# A nanobody against a sigma-70 region 2 domain-containing protein

The starting design was a 113-residue nanobody, seated against helices of an RNA polymerase sigma-70 region 2 domain-containing protein from *Deinococcus cellulosilyticus*. Every structure below, and every gain, loss or tie, was computed rather than measured.

Target sequence, possibly one domain of the protein: MWQVKTKNTIEMNNPHVLDLQYLHATYGSKVLTLATLLVGDKQVAEELMVNTFVEVHQKWHTFDPQQQDIQTFILQVTHRLCLKYLSQQRERPTLQVKWDAKQGRFVKNPS

Starting binder: EVQLVESGGGVVQPGGSLRLSCVASRIIVSIDVMAWYRQTPGNQRDWLATIFTGGITFYADSVKGRFTVSRDNAKNTVYLQMNSLRPEDTALYYCRDVNTGYWGQGTLVTVSS

Backbone model:
């Protein structure tokens, strides 16, 4: 029996190696699309896309590819982060500074 | 107490450069993932860049190609090199330990023509 192995087979034989660049390259656009649809603001969606991969990094030890496909795992993180962001928008504190045109800079606004 | 201290802010002309530093001044259990943000009055903090321990980096489209994040693990320090600065880059700049959610107090960057 000869030993031809596909790239996917070889990569699956290293289940504990987290490759964030690979995951971002493969799933990043789907994550960004979902985040943009949920939150509407592209810059916020970019942040939530990267924070998805931060949480994937933090929680990698809990991922079992025999129980769940990787895309579902990643997109569930995205969905949860977007919902958390949206819930926090009701009580977000505003930065207490003002533009000082005379000095050409921001200064702390005494409340 | 404050565990993250930003520095390096100042006044610079358009087209100029600044390098910001963020030093962990107390032991933080993890400086695994660090990020830079900026904020102008009346607006939310805008994410700019994130760096992982292994040196992998991500950038917001608005700063890609102009800003570079880097780290010096021996000094518990993360840097933001800002080039080709524009007046719209004027803001308070913050670093954040993403794993703990802690923020620094910010350093002010002013780009004036």

Numbering runs sequentially along each chain, not by an antibody scheme.

In CDR1, the binder's D32 hydrogen-bonded to target H57, and V33 lay against target V54. In CDR2, T50 touched target V50, F52 covered target L20, V54 and H57, I56 met target Q21, and F58 rested on target H24 and V50. In CDR3, V98 touched target V54, and N99 hydrogen-bonded to target Q58. Framework residues Y37, W47 and D61 engaged the target's stretch from K42 to V50.

Each candidate was built from and compared with the incumbent, the best design so far. Swaps always refer to binder residues.

## The CDR2 aromatics and their neighbours

The first candidate combined V33L, F52T and F58H, and its predicted hold on the target was far looser. No reliable pose emerged. Threonine offers much less surface than the ring that had covered target L20, V54 and H57, but any of the swaps could have contributed.

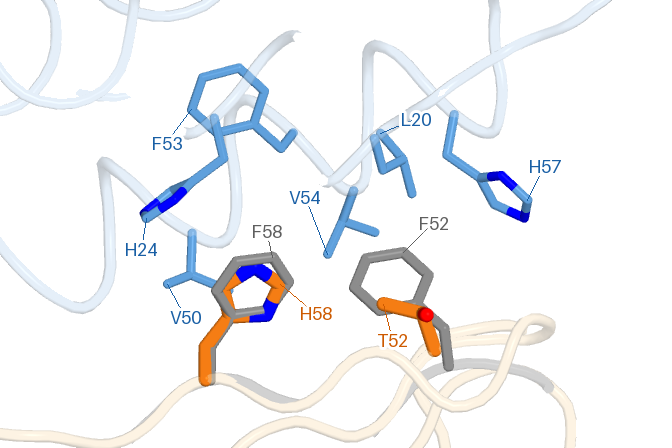
F52T and F58H laid onto the earlier pose near target L20, H24, V50, V54 and H57, with old side chains gray, new ones orange and target residues blue. Dashes in these pictures mark polar contacts in a single prediction; a bond that most other predictions lack is treated as absent in the text.

The V33T, F58P and N99S variant was predicted to be a much weaker binder than the incumbent. It too could not be placed with confidence. It had made the side chain facing target V54 more polar, removed the ring at target H24 and shortened the partner of target Q58.

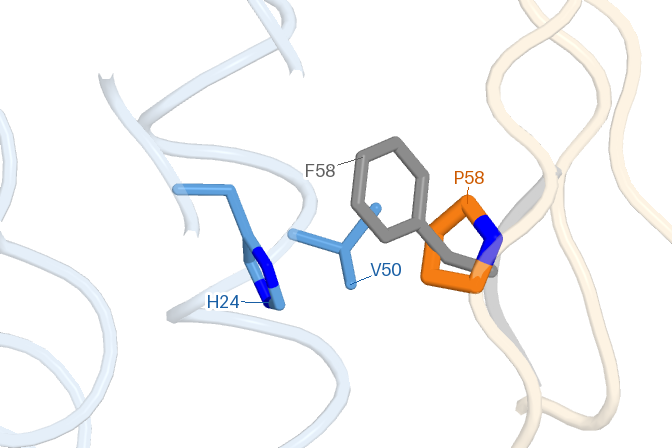
F58P laid onto the earlier pose beside target H24 and V50.

F58S with V98Y greatly weakened predicted binding and left the pose uncertain. Serine could hardly span target H24 and V50, while tyrosine may have been too bulky for valine's place against target V54.

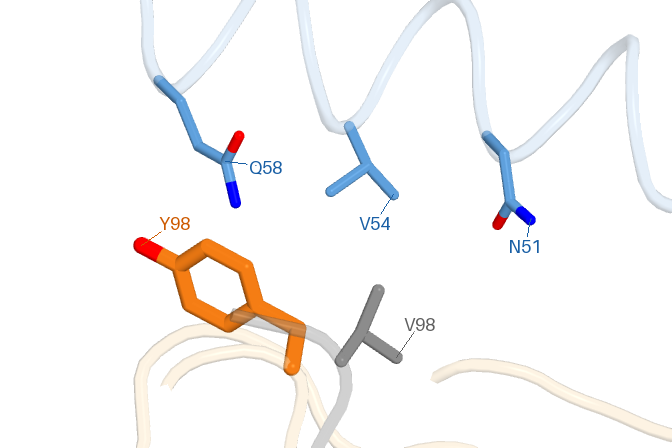
V98Y laid onto the earlier pose near target N51, V54 and Q58.

The candidate carrying F58N, V98R and N99S was expected to bind far worse. It had no dependable pose. Trading nonpolar side chains for an amide and a charge plausibly suited target V50 and V54 poorly.

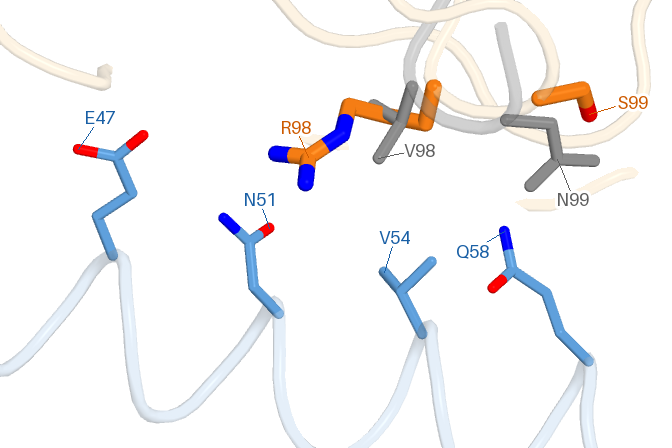
V98R and N99S laid onto the earlier pose near target E47, N51, V54 and Q58.

## Position 99 in CDR3

Next came N99L alone, and the predicted hold was tighter. Leucine gave up the hydrogen bond to target Q58 and only grazed that residue and V54, so the contacts did not readily explain the gain. A polar bond at an exposed edge may be worth little, since water can supply it too. This candidate became the incumbent.

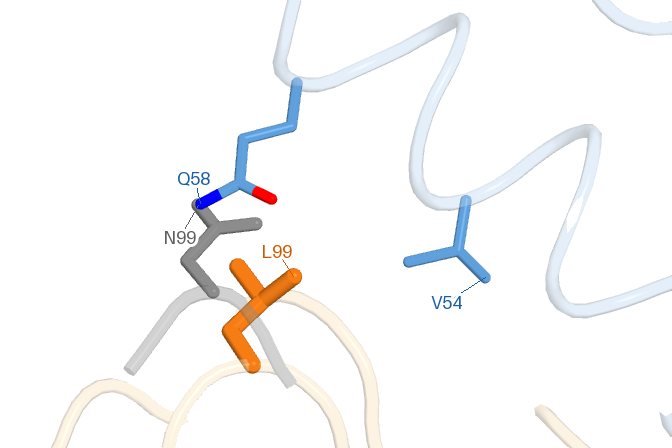
N99L beside target V54 and Q58.

## The loops facing the target's helices

The V33W, F52V and F58Y variant was a much weaker binder in the model. No trustworthy pose was found. Tryptophan may have crowded target V54, while valine would have covered less of the neighbouring patch than F52 had.

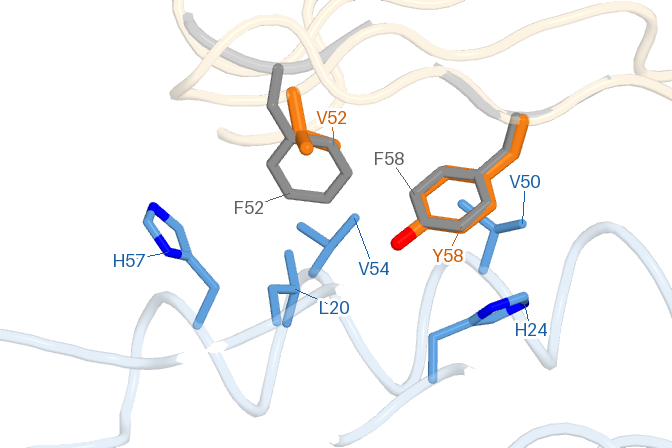
F58Y and F52V laid onto the earlier pose near target L20, H24, V50, V54 and H57.

F58T by itself sharply weakened predicted binding. The binder could no longer be placed reliably, and here a single swap was responsible. In this background, the ring's coverage of target H24 and V50 appeared to be something a small, polar side chain could not replace.

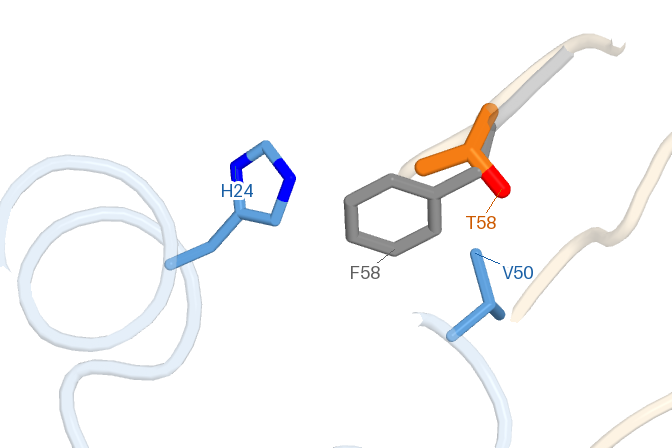
F58T laid onto the earlier pose beside target H24 and V50.

The D32S and F52V candidate was predicted to bind worse. Its pose was unresolved. Both swaps shortened side chains that had reached target H57, so their effects could not be separated.

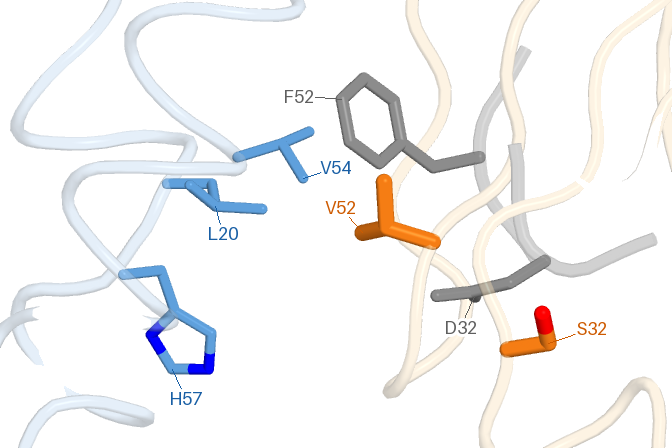
F52V and D32S near target L20, V54 and H57.

With F52D and L99G, the computed hold was far looser. Again no pose could be trusted. A carboxylate against target L20 and V54 would probably be costly to strip of water, and glycine left no side chain facing target Q58.

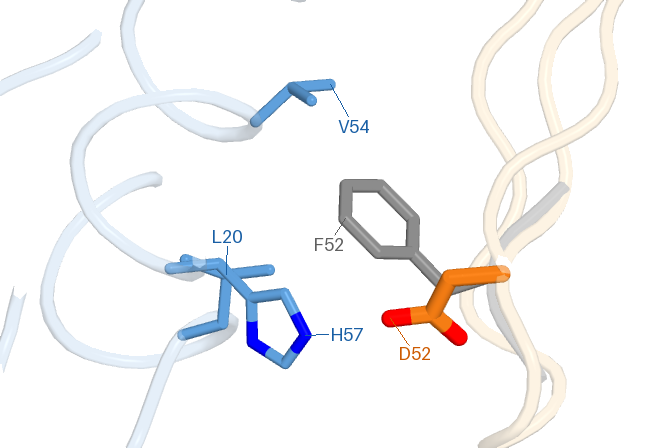
F52D laid onto the earlier pose near target L20, V54 and H57.

The V33I and T50V variant was a weaker predicted binder than the incumbent. I33 reached target H57 as well as V54, and the new valine kept threonine's contact with target V50. The pose shifted, however. Binder I56 gained target L20, but F58 lost target V50, and D61 no longer nestled against target E46. The shift may have cost more than the new contacts supplied.

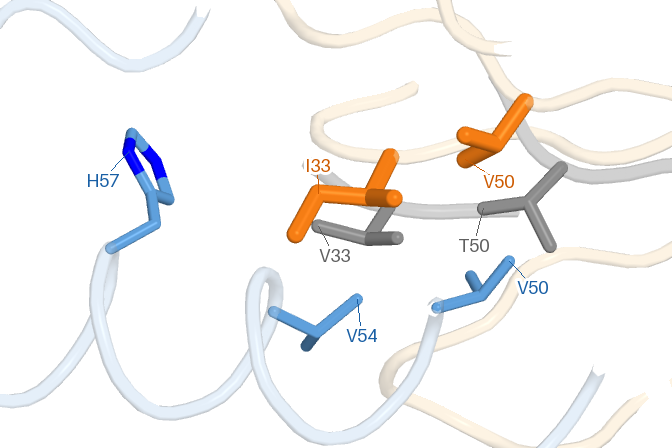
V33I and T50V near target V50, V54 and H57.

## The rim near target H57 and Q58

L99V left predicted binding essentially unchanged. Valine sat against target Q58, which leucine had only brushed, and binder D32 gained a hydrogen bond to the same residue. These additions brought no clear benefit, suggesting that either aliphatic side chain would serve. The incumbent kept L99.

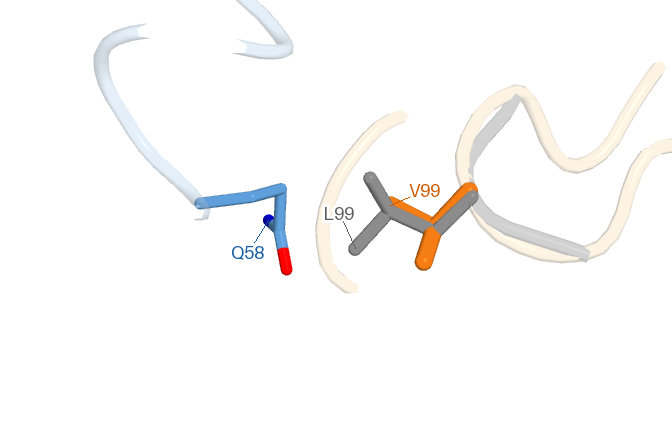
L99V beside target Q58, with the old binder laid onto the new pose.

The D32E, I56N and R96P candidate bound worse in the prediction. It adopted a different pose. In place of the bond to target H57, E32 hydrogen-bonded to target Q71, near the like charge of target D69. Position 56 left target Q21 and just skimmed Q76, while proline lost R96's faint contact with target E47. With the whole binder relocated, this said little about any one swap at the original site.

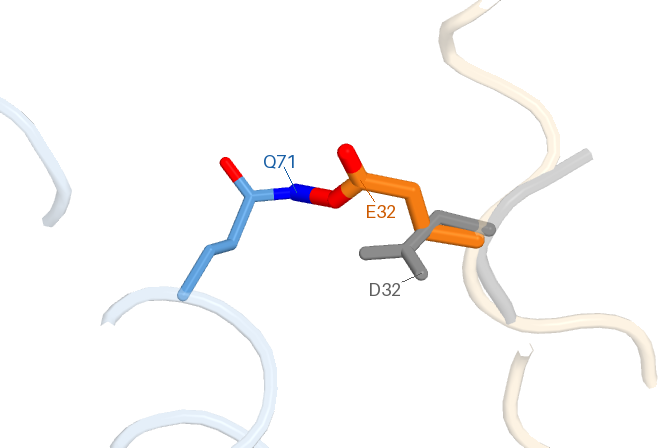
D32E beside target Q71, with the old binder laid onto the new pose.

## CDR2 along target L20, Q21 and H24

With D32Y, F52W and I56Y, the expected hold was far looser. No convincing pose remained. Enlarging all three side chains may have overfilled the surface from target Q21 to H57.

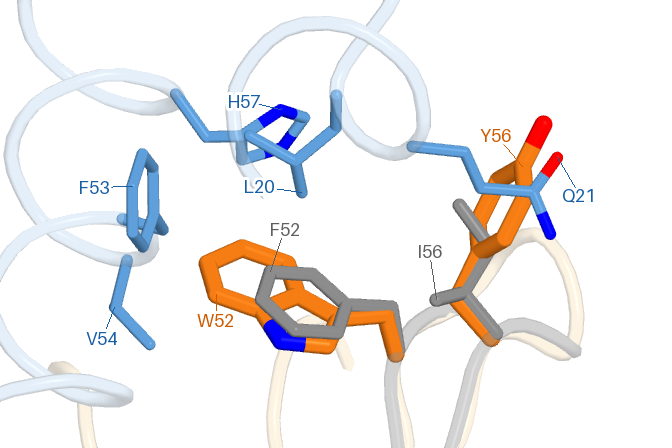
F52W and I56Y laid onto the earlier pose near target L20, Q21, F53, V54 and H57.

The T53S, I56F and F58P variant was predicted to be a far stronger binder than the incumbent. Where I56 had met only target Q21, F56 lay across L20, Q21 and H24. P58 kept target V50 but released H24, and position 53 made no lasting contact before or after. Binder V33 loosened from target V54, and W47 lost a backbone hydrogen bond to target Q43.

F58P had earlier appeared in a much weaker candidate that retained I56. A plausible reading is that F56 took over the coverage of target H24, making the ring at 58 dispensable, although no swap was isolated. All three were carried forward.

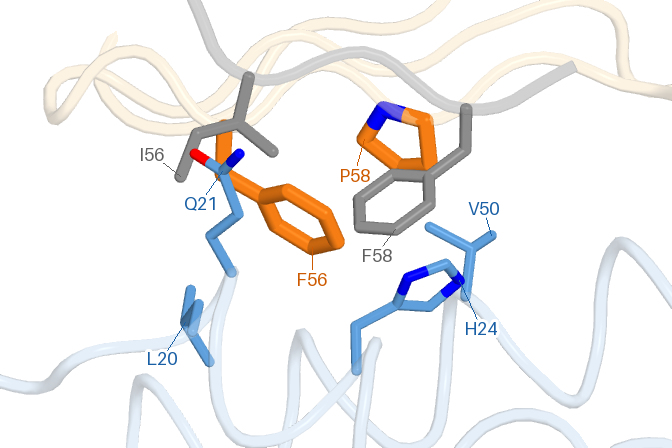
I56F and F58P near target L20, Q21, H24 and V50.

## Positions 32, 33 and 50

D32E with V33I strengthened predicted binding. E32 kept the hydrogen bond to target H57 and also rested against that residue. I33 settled against target V54 and H57, which V33 now only brushed. An extra carbon on each side chain seemingly closed a small gap. Both swaps had appeared in weaker candidates, but with other partners and altered poses. The pair joined the incumbent.

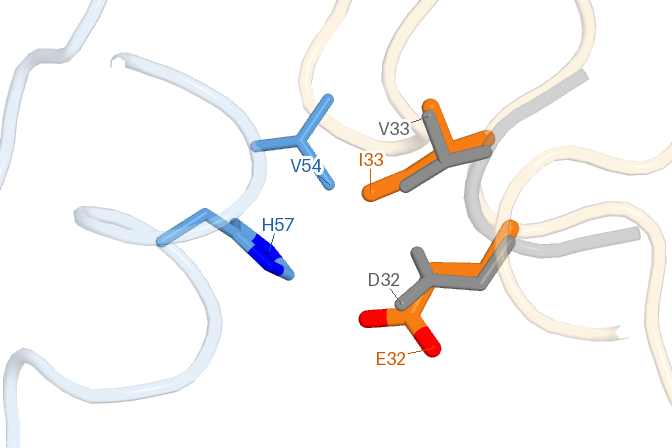
V33I and D32E beside target V54 and H57.

The T50V variant was predicted to bind far worse. Valine still touched target V50, but the pose shifted, as it had in the earlier candidate containing this swap. The two side chains are nearly the same shape, so threonine's hydroxyl may have helped set the binder's local structure. The target contacts alone did not explain the loss.

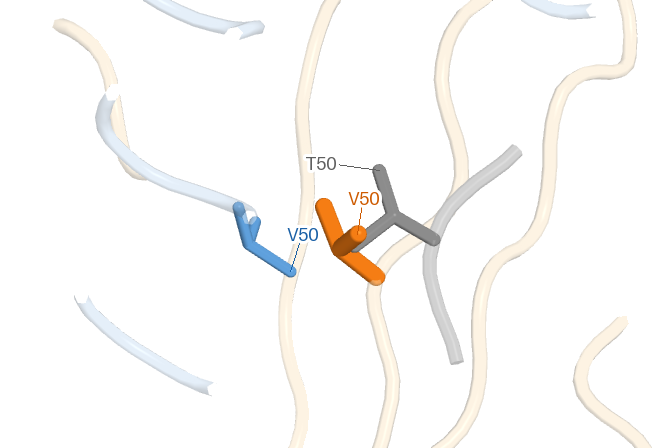
T50V beside target V50.

## What the target wants

The best design carried D32E, V33I, T53S, I56F, F58P and N99L. It was predicted to bind far better than the start, with a confidently modelled interface.

Final binder: EVQLVESGGGVVQPGGSLRLSCVASRIIVSIEIMAWYRQTPGNQRDWLATIFSGGFTPYADSVKGRFTVSRDNAKNTVYLQMNSLRPEDTALYYCRDVLTGYWGQGTLVTVSS

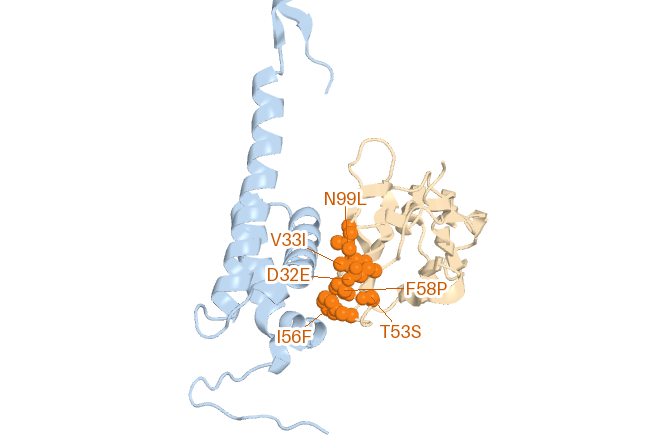
The final complex, with the target pale blue, the binder pale orange and side chains that differ from the start as orange spheres.

The predictions favor continuous, largely nonpolar coverage of target L20, H24, V50, F53 and V54. Phenylalanine at binder position 52 was central, and every candidate replacing it fared worse, though always with other swaps. Target H24 appeared to need an aromatic partner, best supplied by F56 with P58 beside it.

Around target V54, H57 and Q58, the predictions favor moderate aliphatic side chains: isoleucine at 33, valine at 98, and leucine or valine at 99. An acid at 32 suited target H57, preferably glutamate paired with I33. Position 50 favored threonine over valine.

The framework contacts were never varied, so their worth is untested. In the final model, binder Y37 hydrogen-bonded to target E47, W47 lay against target E46, E47 and V50, and D61 formed a salt bridge with target K42.

The predictions argue against T50V and against removing the ring at 58 without another to cover target H24. More tentatively, because those swaps came in groups, they disfavor charge or much greater bulk against target V54.